# Substitutions in a minibinder against a DUF2190 family protein

The target is a DUF2190 family protein from Rhodospirillales.

Target sequence: MSTQIPCDADGVPIPALRLKPGGGHALAVTAASGRIGPFDPETCVVTVFATGPVLLRSGAATVTAAAGDHFFPEGVYATLSLGGAKNGRHTHLAAVRATADCLLYVSEME

Starting binder sequence: HRPKRYRIELIYYLYKADGSYKTYKTTFYLDYKKYAKNDKKILAAIEKEFKKLLKKYGIPEVEDIELELLSAQFAVFYGNGLLVVNIYAEN

Modelled complex:
């Protein structure tokens, strides 16, 4: 993520998200599906960072990840949507390794 | 003191069947006065440029592109890859 986003100009059109207190999560990602959640009911946006490539799937409390799920590369700090608070919002994030065991960090945003 | 332009970086990480991935990048600019406070216009420009990126590198469009302007940086899963969008305001 770049530090080049000024917020002091008139009419800044893009709000900055902030970290939700107590909203940090970590997962040891292996060949077996691991899961983070539930996220707070109001959380619609998370940031994600992985120390190795992972395969991700968001969903409900029973979600699992497997081969063929969404690829997320290592070393990228990315903001992802869980969907709307009222309809179809995902509450958990599941992960498996793409290559080697690694760590997944997820921060709830507000 | 107002920025002159947005610089927008698109980075697409595409997972391949052999277990590797490729990274594709492009950068474009939007006039700040024209695009400030117009999220839909910014997103439409991002969609157009992402389609150009796909075409440039021979990557098929496999689904509709669904974007939501979550923050100055956001990401979207697309096909077997991840699109990351970085938006900078510059003088």
């Amino acid at each position: 993520m770049s530090t080049q986003i000024p917020c002091d100009a008139d009419g800044v059109p893009i709000p900055a998200l902030r970290l939700k207190p107590g909203g940090g999560h970590a997962l040891a990602v292996t060949a077996a599906s691991g899961r983070i959640g539930p996220f707070d009911p109001e959380t619609c946006v998370v940031t994600v960072f992985a120390t190795g490539p992972v395969l991700l799937r968001s969903g409900a409390a029973t979600v699992t990840a497997a081969a063929g799920d969404h690829f997320f590369p290592e070393g990228v700090y990315a903001t992802l949507s869980l969907g709307g608070a009222k309809n179809g919002r995902h509450t958990h994030l599941a992960a498996v390794r793409a290559t080697a065991d690694c760590l997944l960090y997820v921060s709830e945003m507000e | 003191h107002r920025p002159k332009r947005y610089r927008i970086e698109l980075i697409y990480y595409l997972y391949k069947a052999d277990g590797s991935y490729k990274t594709y990048k492009t950068t474009f600019y939007l006039d700040y006065k024209k695009y400030a406070k117009n999220d839909k216009k910014i997103l439409a420009a991002i969609e157009k440029e992402f389609k150009k990126l796909l075409k440039k590198y021979g990557i098929p469009e496999v689904e509709d592109i669904e974007l939501e302007l979550l923050s100055a940086q956001f990401a979207v899963f697309y096909g077997n890859g991840l699109l990351v969008v970085n938006i900078y305001a510059e003088n």

All structures and binding outcomes described here are computed predictions, not measurements.

## The binder's loop and fourth strand

Binder Leu70 sits in a loop against target Thr79, Leu80 and Ser81. Is p.Leu70Asp positive, negative or null for affinity?

Negative, by prediction. Asp70 only grazes target Pro15, probably because a short, charged side chain cannot replace leucine's nonpolar packing. The starting design remains the template, the best design so far, on which each variant is built.

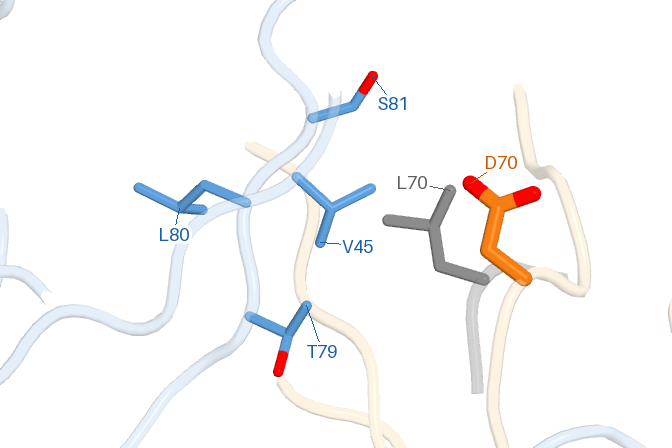
Binder p.Leu70Asp, with the old side chain gray, the new one orange, and target Val45, Thr79, Leu80 and Ser81 blue. Here and below, any dashes link polar atoms that lie close in one sampled model; the text goes by what most predictions agree on, which may be fewer bonds.

How would p.Leu70Asp change engagement if joined by p.Ala89Leu, which replaces a fourth-strand alanine resting on target Pro6?

The pair weakens predicted engagement. Asp70 again makes little contact, Leu89 meets target Gln4, and binder Tyr15 and Phe77 lose target Leu55 and Phe72, respectively. The aspartate could explain the decline alone, leaving the leucine's effect unclear.

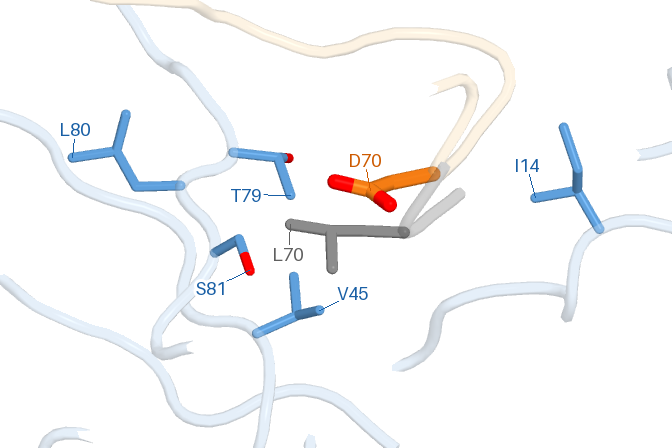
Binder p.Leu70Asp with target Ile14, Val45, Thr79, Leu80 and Ser81.

Binder Ser71, in the loop, touches target Leu17, while fourth-strand Tyr88 skims target Ser2, Gln4 and Ile5. Keep or toss p.Ser71Ala with p.Tyr88Phe?

Either, since predicted binding is about the same, and the template stays. Ala71 retains target Leu17, and Phe88 settles against target Thr3 and Ile5. Neither lost hydroxyl seems important.

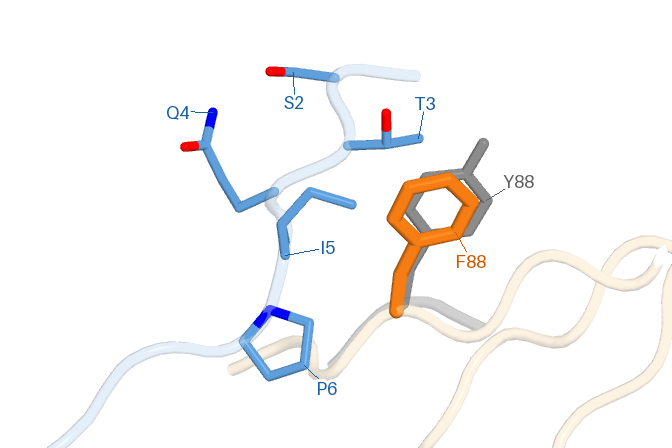
Binder p.Tyr88Phe with target Ser2 through Pro6.

Does binding get worse or better with p.Tyr88Phe alone, given the tyrosine's faint contact with the target's N-terminus?

Neither, according to the prediction. Phe88 has no stable partner here, and binder Tyr15 and Ala89 lose target Leu55 and Pro6, respectively, at no evident cost. Position 88 appears peripheral, and the template keeps its tyrosine.

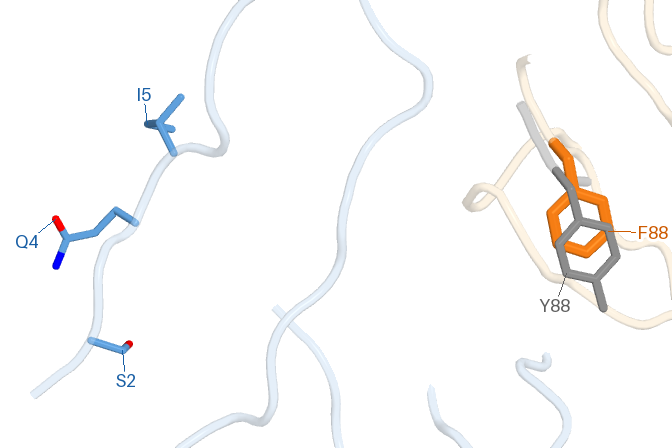
Binder p.Tyr88Phe with target Ser2, Gln4 and Ile5.

## The first and third strands

Binder Tyr15, on the first strand, lies against target Leu55 and Phe71. Does p.Tyr15Arg rate as positive, negative or null for affinity?

Positive, in the model, and Arg15 enters the template. It keeps only the contact with target Phe71, while binder Arg2 gains a salt bridge to target Asp10. Arginine's long side chain can lie along an aromatic ring, but the local contacts do not explain the gain.

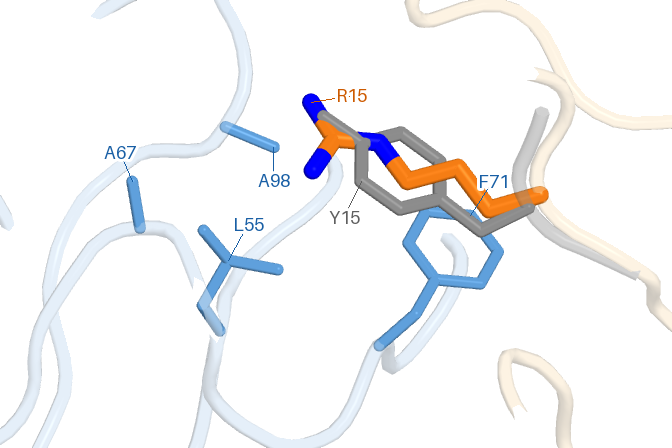
Binder p.Tyr15Arg with target Leu55, Ala67, Phe71 and Ala98.

Binder Ala75, on the third strand, shares a backbone-to-backbone hydrogen bond with target Thr79. What would p.Ala75Ile do to engagement?

It greatly weakens predicted engagement, and the binder can no longer be placed reliably on the target. The paired backbones probably leave too little room for a bulky, branched side chain.

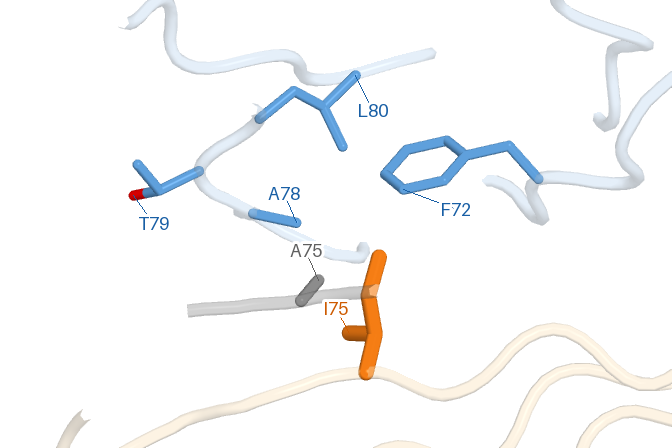
Binder p.Ala75Ile with target Phe72, Ala78, Thr79 and Leu80.

On the same strand, binder Gln73 hydrogen-bonds to the backbone of target Tyr77 and Thr79. Is p.Gln73Phe one to keep or toss?

Toss; predicted binding worsens. Phe73 rests on target Ala16 instead, binder Leu70 loses target Leu80, and the Arg2 salt bridge disappears. The likely cause is that a phenyl ring cannot supply the amide's hydrogen bonds.

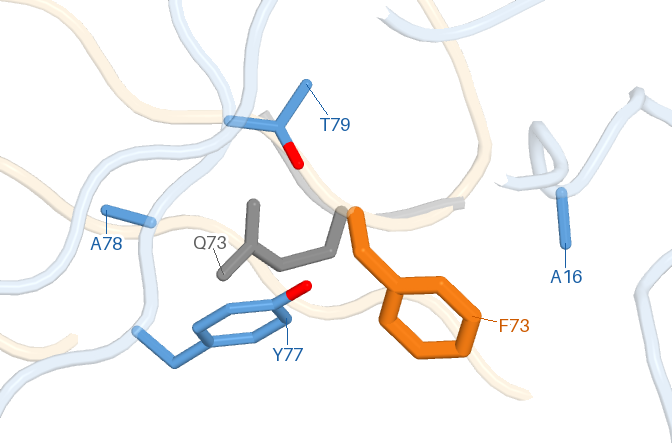
Binder p.Gln73Phe with target Ala16, Tyr77, Ala78 and Thr79.

## The strand pairing, its flanks and the first helix

In this template, binder Leu70 touches target Leu80 and Ser81, and binder Ala75 pairs with target Thr79. Is binding worse or better with p.Leu70Val plus p.Ala75Arg?

Far worse, as computed. The binder shifts, with Val70 just brushing target Ile14, and Arg75 contacting target Ala78 and bonding to the backbone of target Tyr77. Other contacts come and go, and the pairing with Thr79 at position 75 is lost. That loss may be central, though either substitution could contribute.

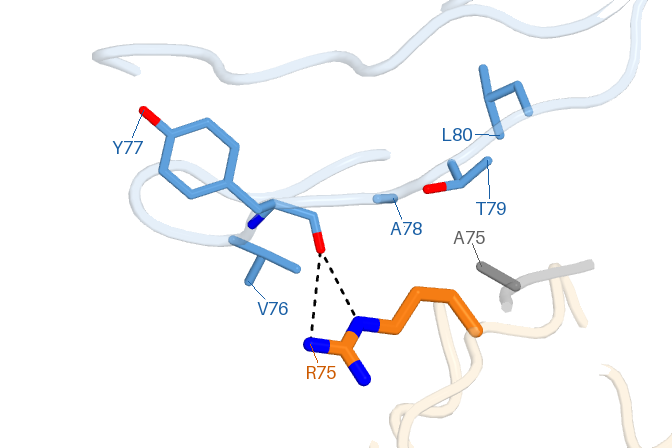
Binder p.Ala75Arg with target Val76 through Leu80.

Binder Tyr32, in the first helix, leans on target Asp8 and bonds to the backbone of target Cys7 and Asp8. Is p.Tyr32Arg, together with p.Ala75Ser at the strand pairing, positive, negative or null?

Strongly negative for predicted affinity. Arg32 keeps the bond to Asp8 and touches target Gly11, Ser75 still pairs with target Thr79, and new contacts appear elsewhere, so the contacts do not explain the drop. Burying a serine hydroxyl might be costly, but this variant cannot separate the two substitutions.

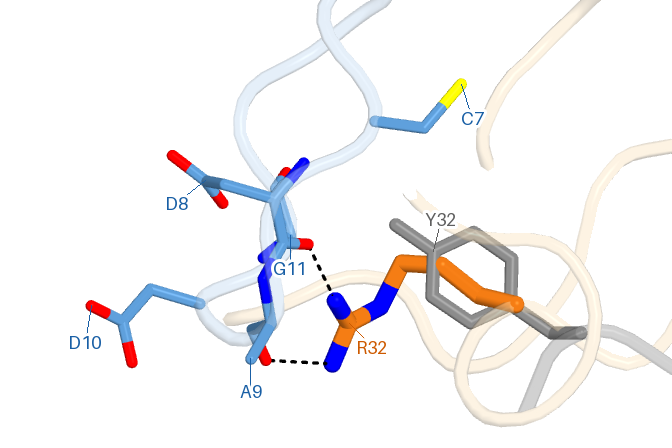
Binder p.Tyr32Arg with target Cys7 through Gly11.

Binder Ala72, in the loop, touches target Pro6, and fourth-strand Leu82 covers target Phe72 and Pro73. How would p.Ala72Met with p.Leu82Ala alter engagement?

Modelled engagement weakens sharply, and no dependable bound arrangement emerges. Methionine may crowd the loop, alanine may leave a nonpolar patch uncovered, or both.

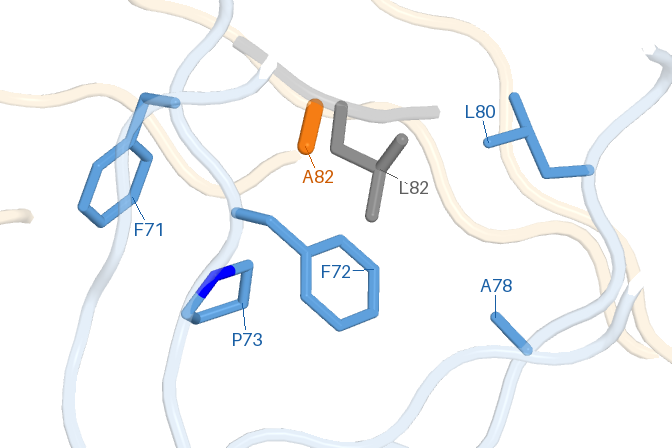
Binder p.Leu82Ala with target Phe71, Phe72, Pro73, Ala78 and Leu80.

Keep or toss p.Leu70Lys, which replaces the binder leucine lying against target Leu80 and Ser81?

Toss; binding is predicted to be much worse. Lys70 scarcely reaches target Pro15, and binder Arg2 loses its salt bridge. With both charges faring poorly, this site seems to need nonpolar packing.

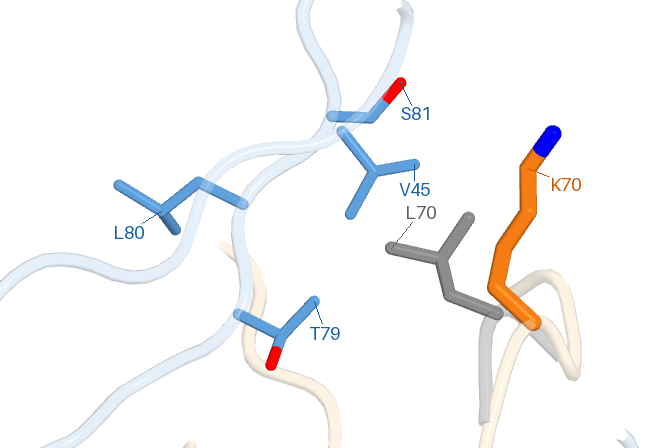
Binder p.Leu70Lys with target Val45, Thr79, Leu80 and Ser81.

Can you tell whether binding gets worse or better with p.Tyr32Thr, which removes the binder tyrosine bonded to target Cys7 and Asp8?

Most likely neither, the prediction suggests, so Tyr32 stays. Thr32 only skims target Cys7 and Ala9, but binder Pro3 and Tyr6 meet Cys7, and binder Lys37 forms a salt bridge with target Asp10. These contacts may compensate for the missing tyrosine.

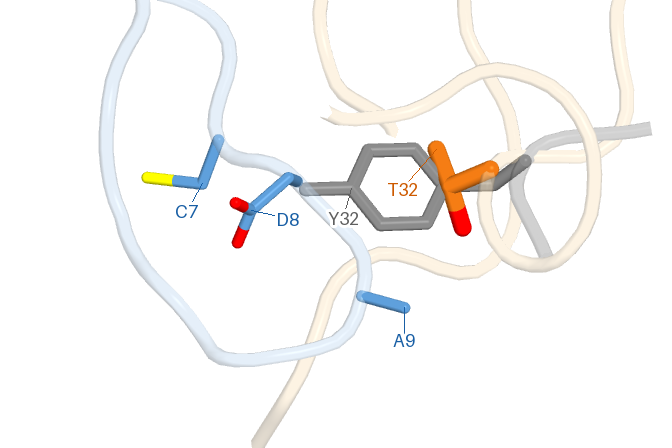
Binder p.Tyr32Thr with target Cys7, Asp8 and Ala9.

## Side chains along the third strand

How does p.Gln73Leu rate for affinity, replacing the binder amide bonded to the backbone of target Tyr77 and Thr79?

Strongly negative, by prediction. Leu73 bonds to Thr79 through its own backbone only, and binder Arg15 picks up target Leu55. Leucine is close to glutamine in size, which points to the missing amide as the problem.

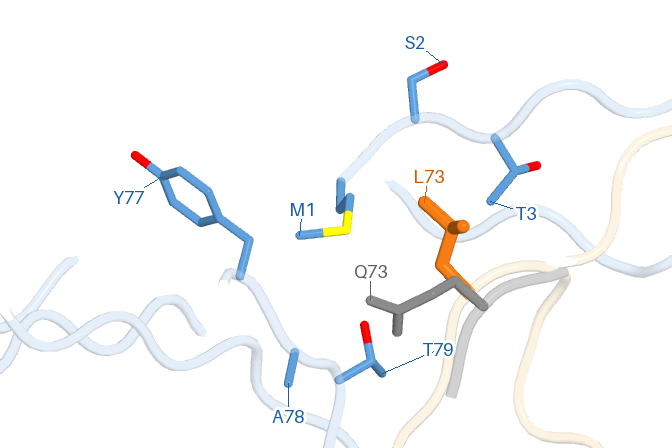
Binder p.Gln73Leu with target Met1 through Thr3 and Tyr77 through Thr79.

Binder Asp39, in the second helix, has no lasting target contact, whereas Gln73 makes those bonds to the target backbone. How would p.Asp39Lys with p.Gln73Asn change engagement?

The pair strengthens predicted engagement, and both join Arg15 in the template. Asn73 keeps the bonds to the backbone of target Tyr77 and Thr79 and bonds further with Thr79. Binder Tyr21 gains a hydrogen bond to target Glu74 and binder Leu70 reaches target Val45, although the Arg2 salt bridge goes. The shorter amide plausibly fits better. Lys39 still has no steady partner, but its charge reversal could also contribute.

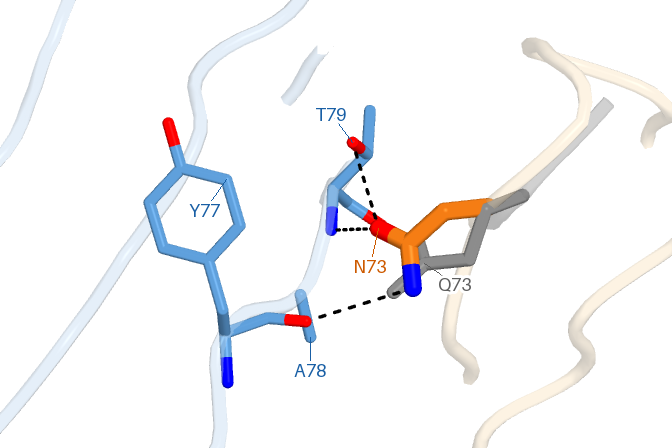
Binder p.Gln73Asn with target Tyr77, Ala78 and Thr79.

Binder Phe77 nestles among target His70, Phe72 and Leu80. Should p.Phe77Tyr be kept or tossed?

Tossed; computed binding worsens. The tyrosine keeps His70 and Leu80 but trades Phe72 for target Phe71, also bonding to its backbone. Binder Leu70 and Leu82 lose target Val45 and Pro73, respectively. Accommodating the hydroxyl seems to cost more in packing than its hydrogen bond returns.

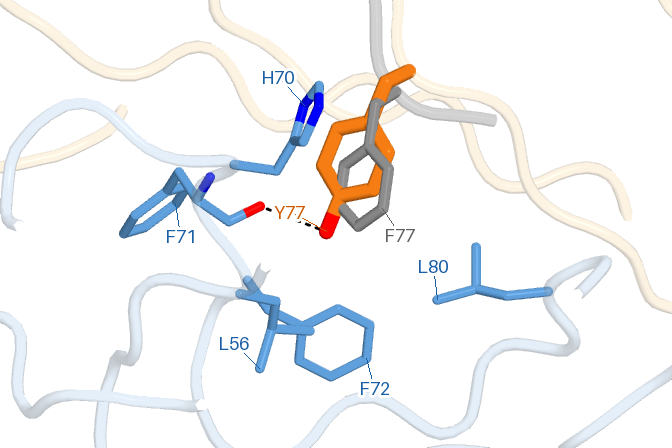
Binder p.Phe77Tyr with target Leu56, His70, Phe71, Phe72 and Leu80.

## Around target Ile14

Binder Ala72 now lightly brushes target Ile5, Ile14 and Pro15. Does p.Ala72Pro make binding worse or better?

Worse, in the model. Pro72 sits against Ile14, but binder Leu70 loses target Val45. Proline restricts the backbone and may distort the loop leading into the third strand.

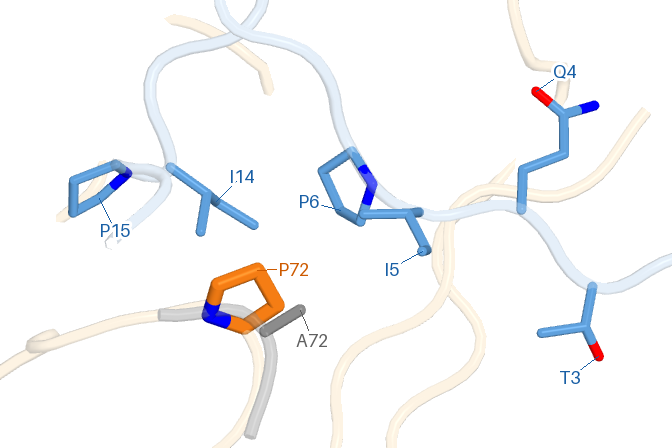
Binder p.Ala72Pro with target Thr3 through Pro6, Ile14 and Pro15.

Binder Ile87, on the fourth strand, presses against target Ile14. Is p.Ile87Thr positive, negative or null?

Negative for predicted affinity. Thr87 hardly reaches Ile14, and binder Ala89 loses target Pro6. The hydrogen bonds from binder Tyr21 to target Glu74 and from binder Asn73 to target Tyr77 also vanish. The smaller, more polar side chain probably loosens a hydrophobic contact that steadies the wider interface.

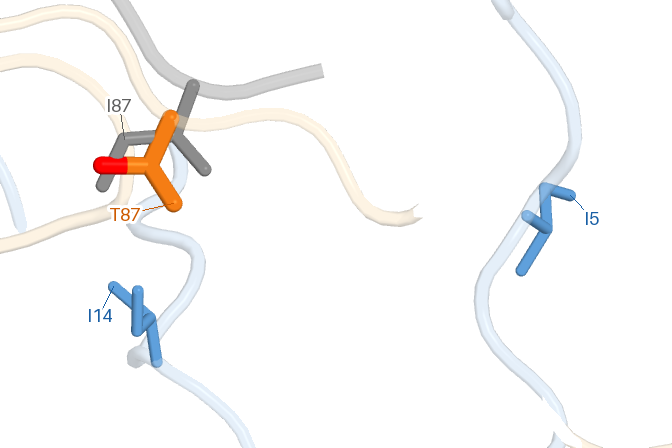
Binder p.Ile87Thr with target Ile5 and Ile14.

Binder Leu69 meets target Ile14 from the loop. How would p.Leu69Lys affect engagement?

It is expected to weaken engagement. Lys69 finds no stable partner, binder Leu70 leaves target Val45, Thr79 and Leu80 for Ile14, and binder Ala72 makes a backbone bond to target Pro15. Leu70 appears to fill the vacancy at the expense of its own site.

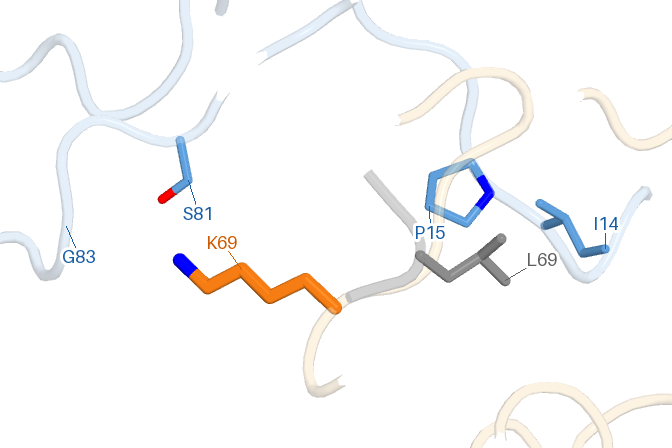
Binder p.Leu69Lys with target Ile14, Pro15, Ser81 and Gly83.

## The whole interface

Which design comes out best overall?

It is the template carrying p.Tyr15Arg, p.Asp39Lys and p.Gln73Asn. It is predicted to bind far better than the starting design, and its interface is modelled with confidence.

Final binder sequence: HRPKRYRIELIYYLRKADGSYKTYKTTFYLDYKKYAKNKKKILAAIEKEFKKLLKKYGIPEVEDIELELLSANFAVFYGNGLLVVNIYAEN

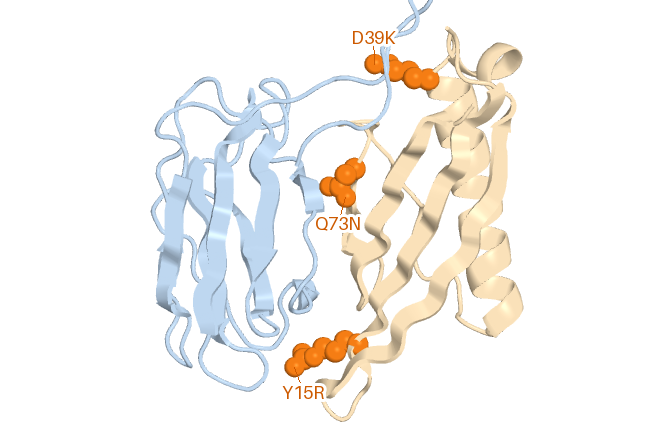
The final complex, with the target pale blue, the binder pale orange, and side chains that differ from the start as orange spheres.

What does this target want from a binder?

The predictions favor a third strand that hydrogen-bonds closely to target Tyr77 and Thr79. Binder position 73 suits an amide, with asparagine doing best in a design that also carries Lys39. Position 75 suits alanine: every variant replacing it fares far worse, though only isoleucine is tested alone.

Around that pairing, they favor nonpolar side chains. Binder Leu69 and Ile87 cover target Ile14, binder Leu70 lies on the patch around target Val45 and Leu80, and binder Phe77 and Leu82 meet target Phe72. Arginine is preferred to tyrosine at binder position 15, beside target Phe71. Binder Tyr13 and Tyr21 add contacts around target Pro73 but are untested, while binder positions 32, 71 and 88 tolerate threonine, alanine and phenylalanine, respectively.

The predictions argue against charged replacements for binder Leu69 or Leu70, proline at 72, hydrophobic residues at 73, bulk at 75, an added hydroxyl at 77 and a small polar residue at 87.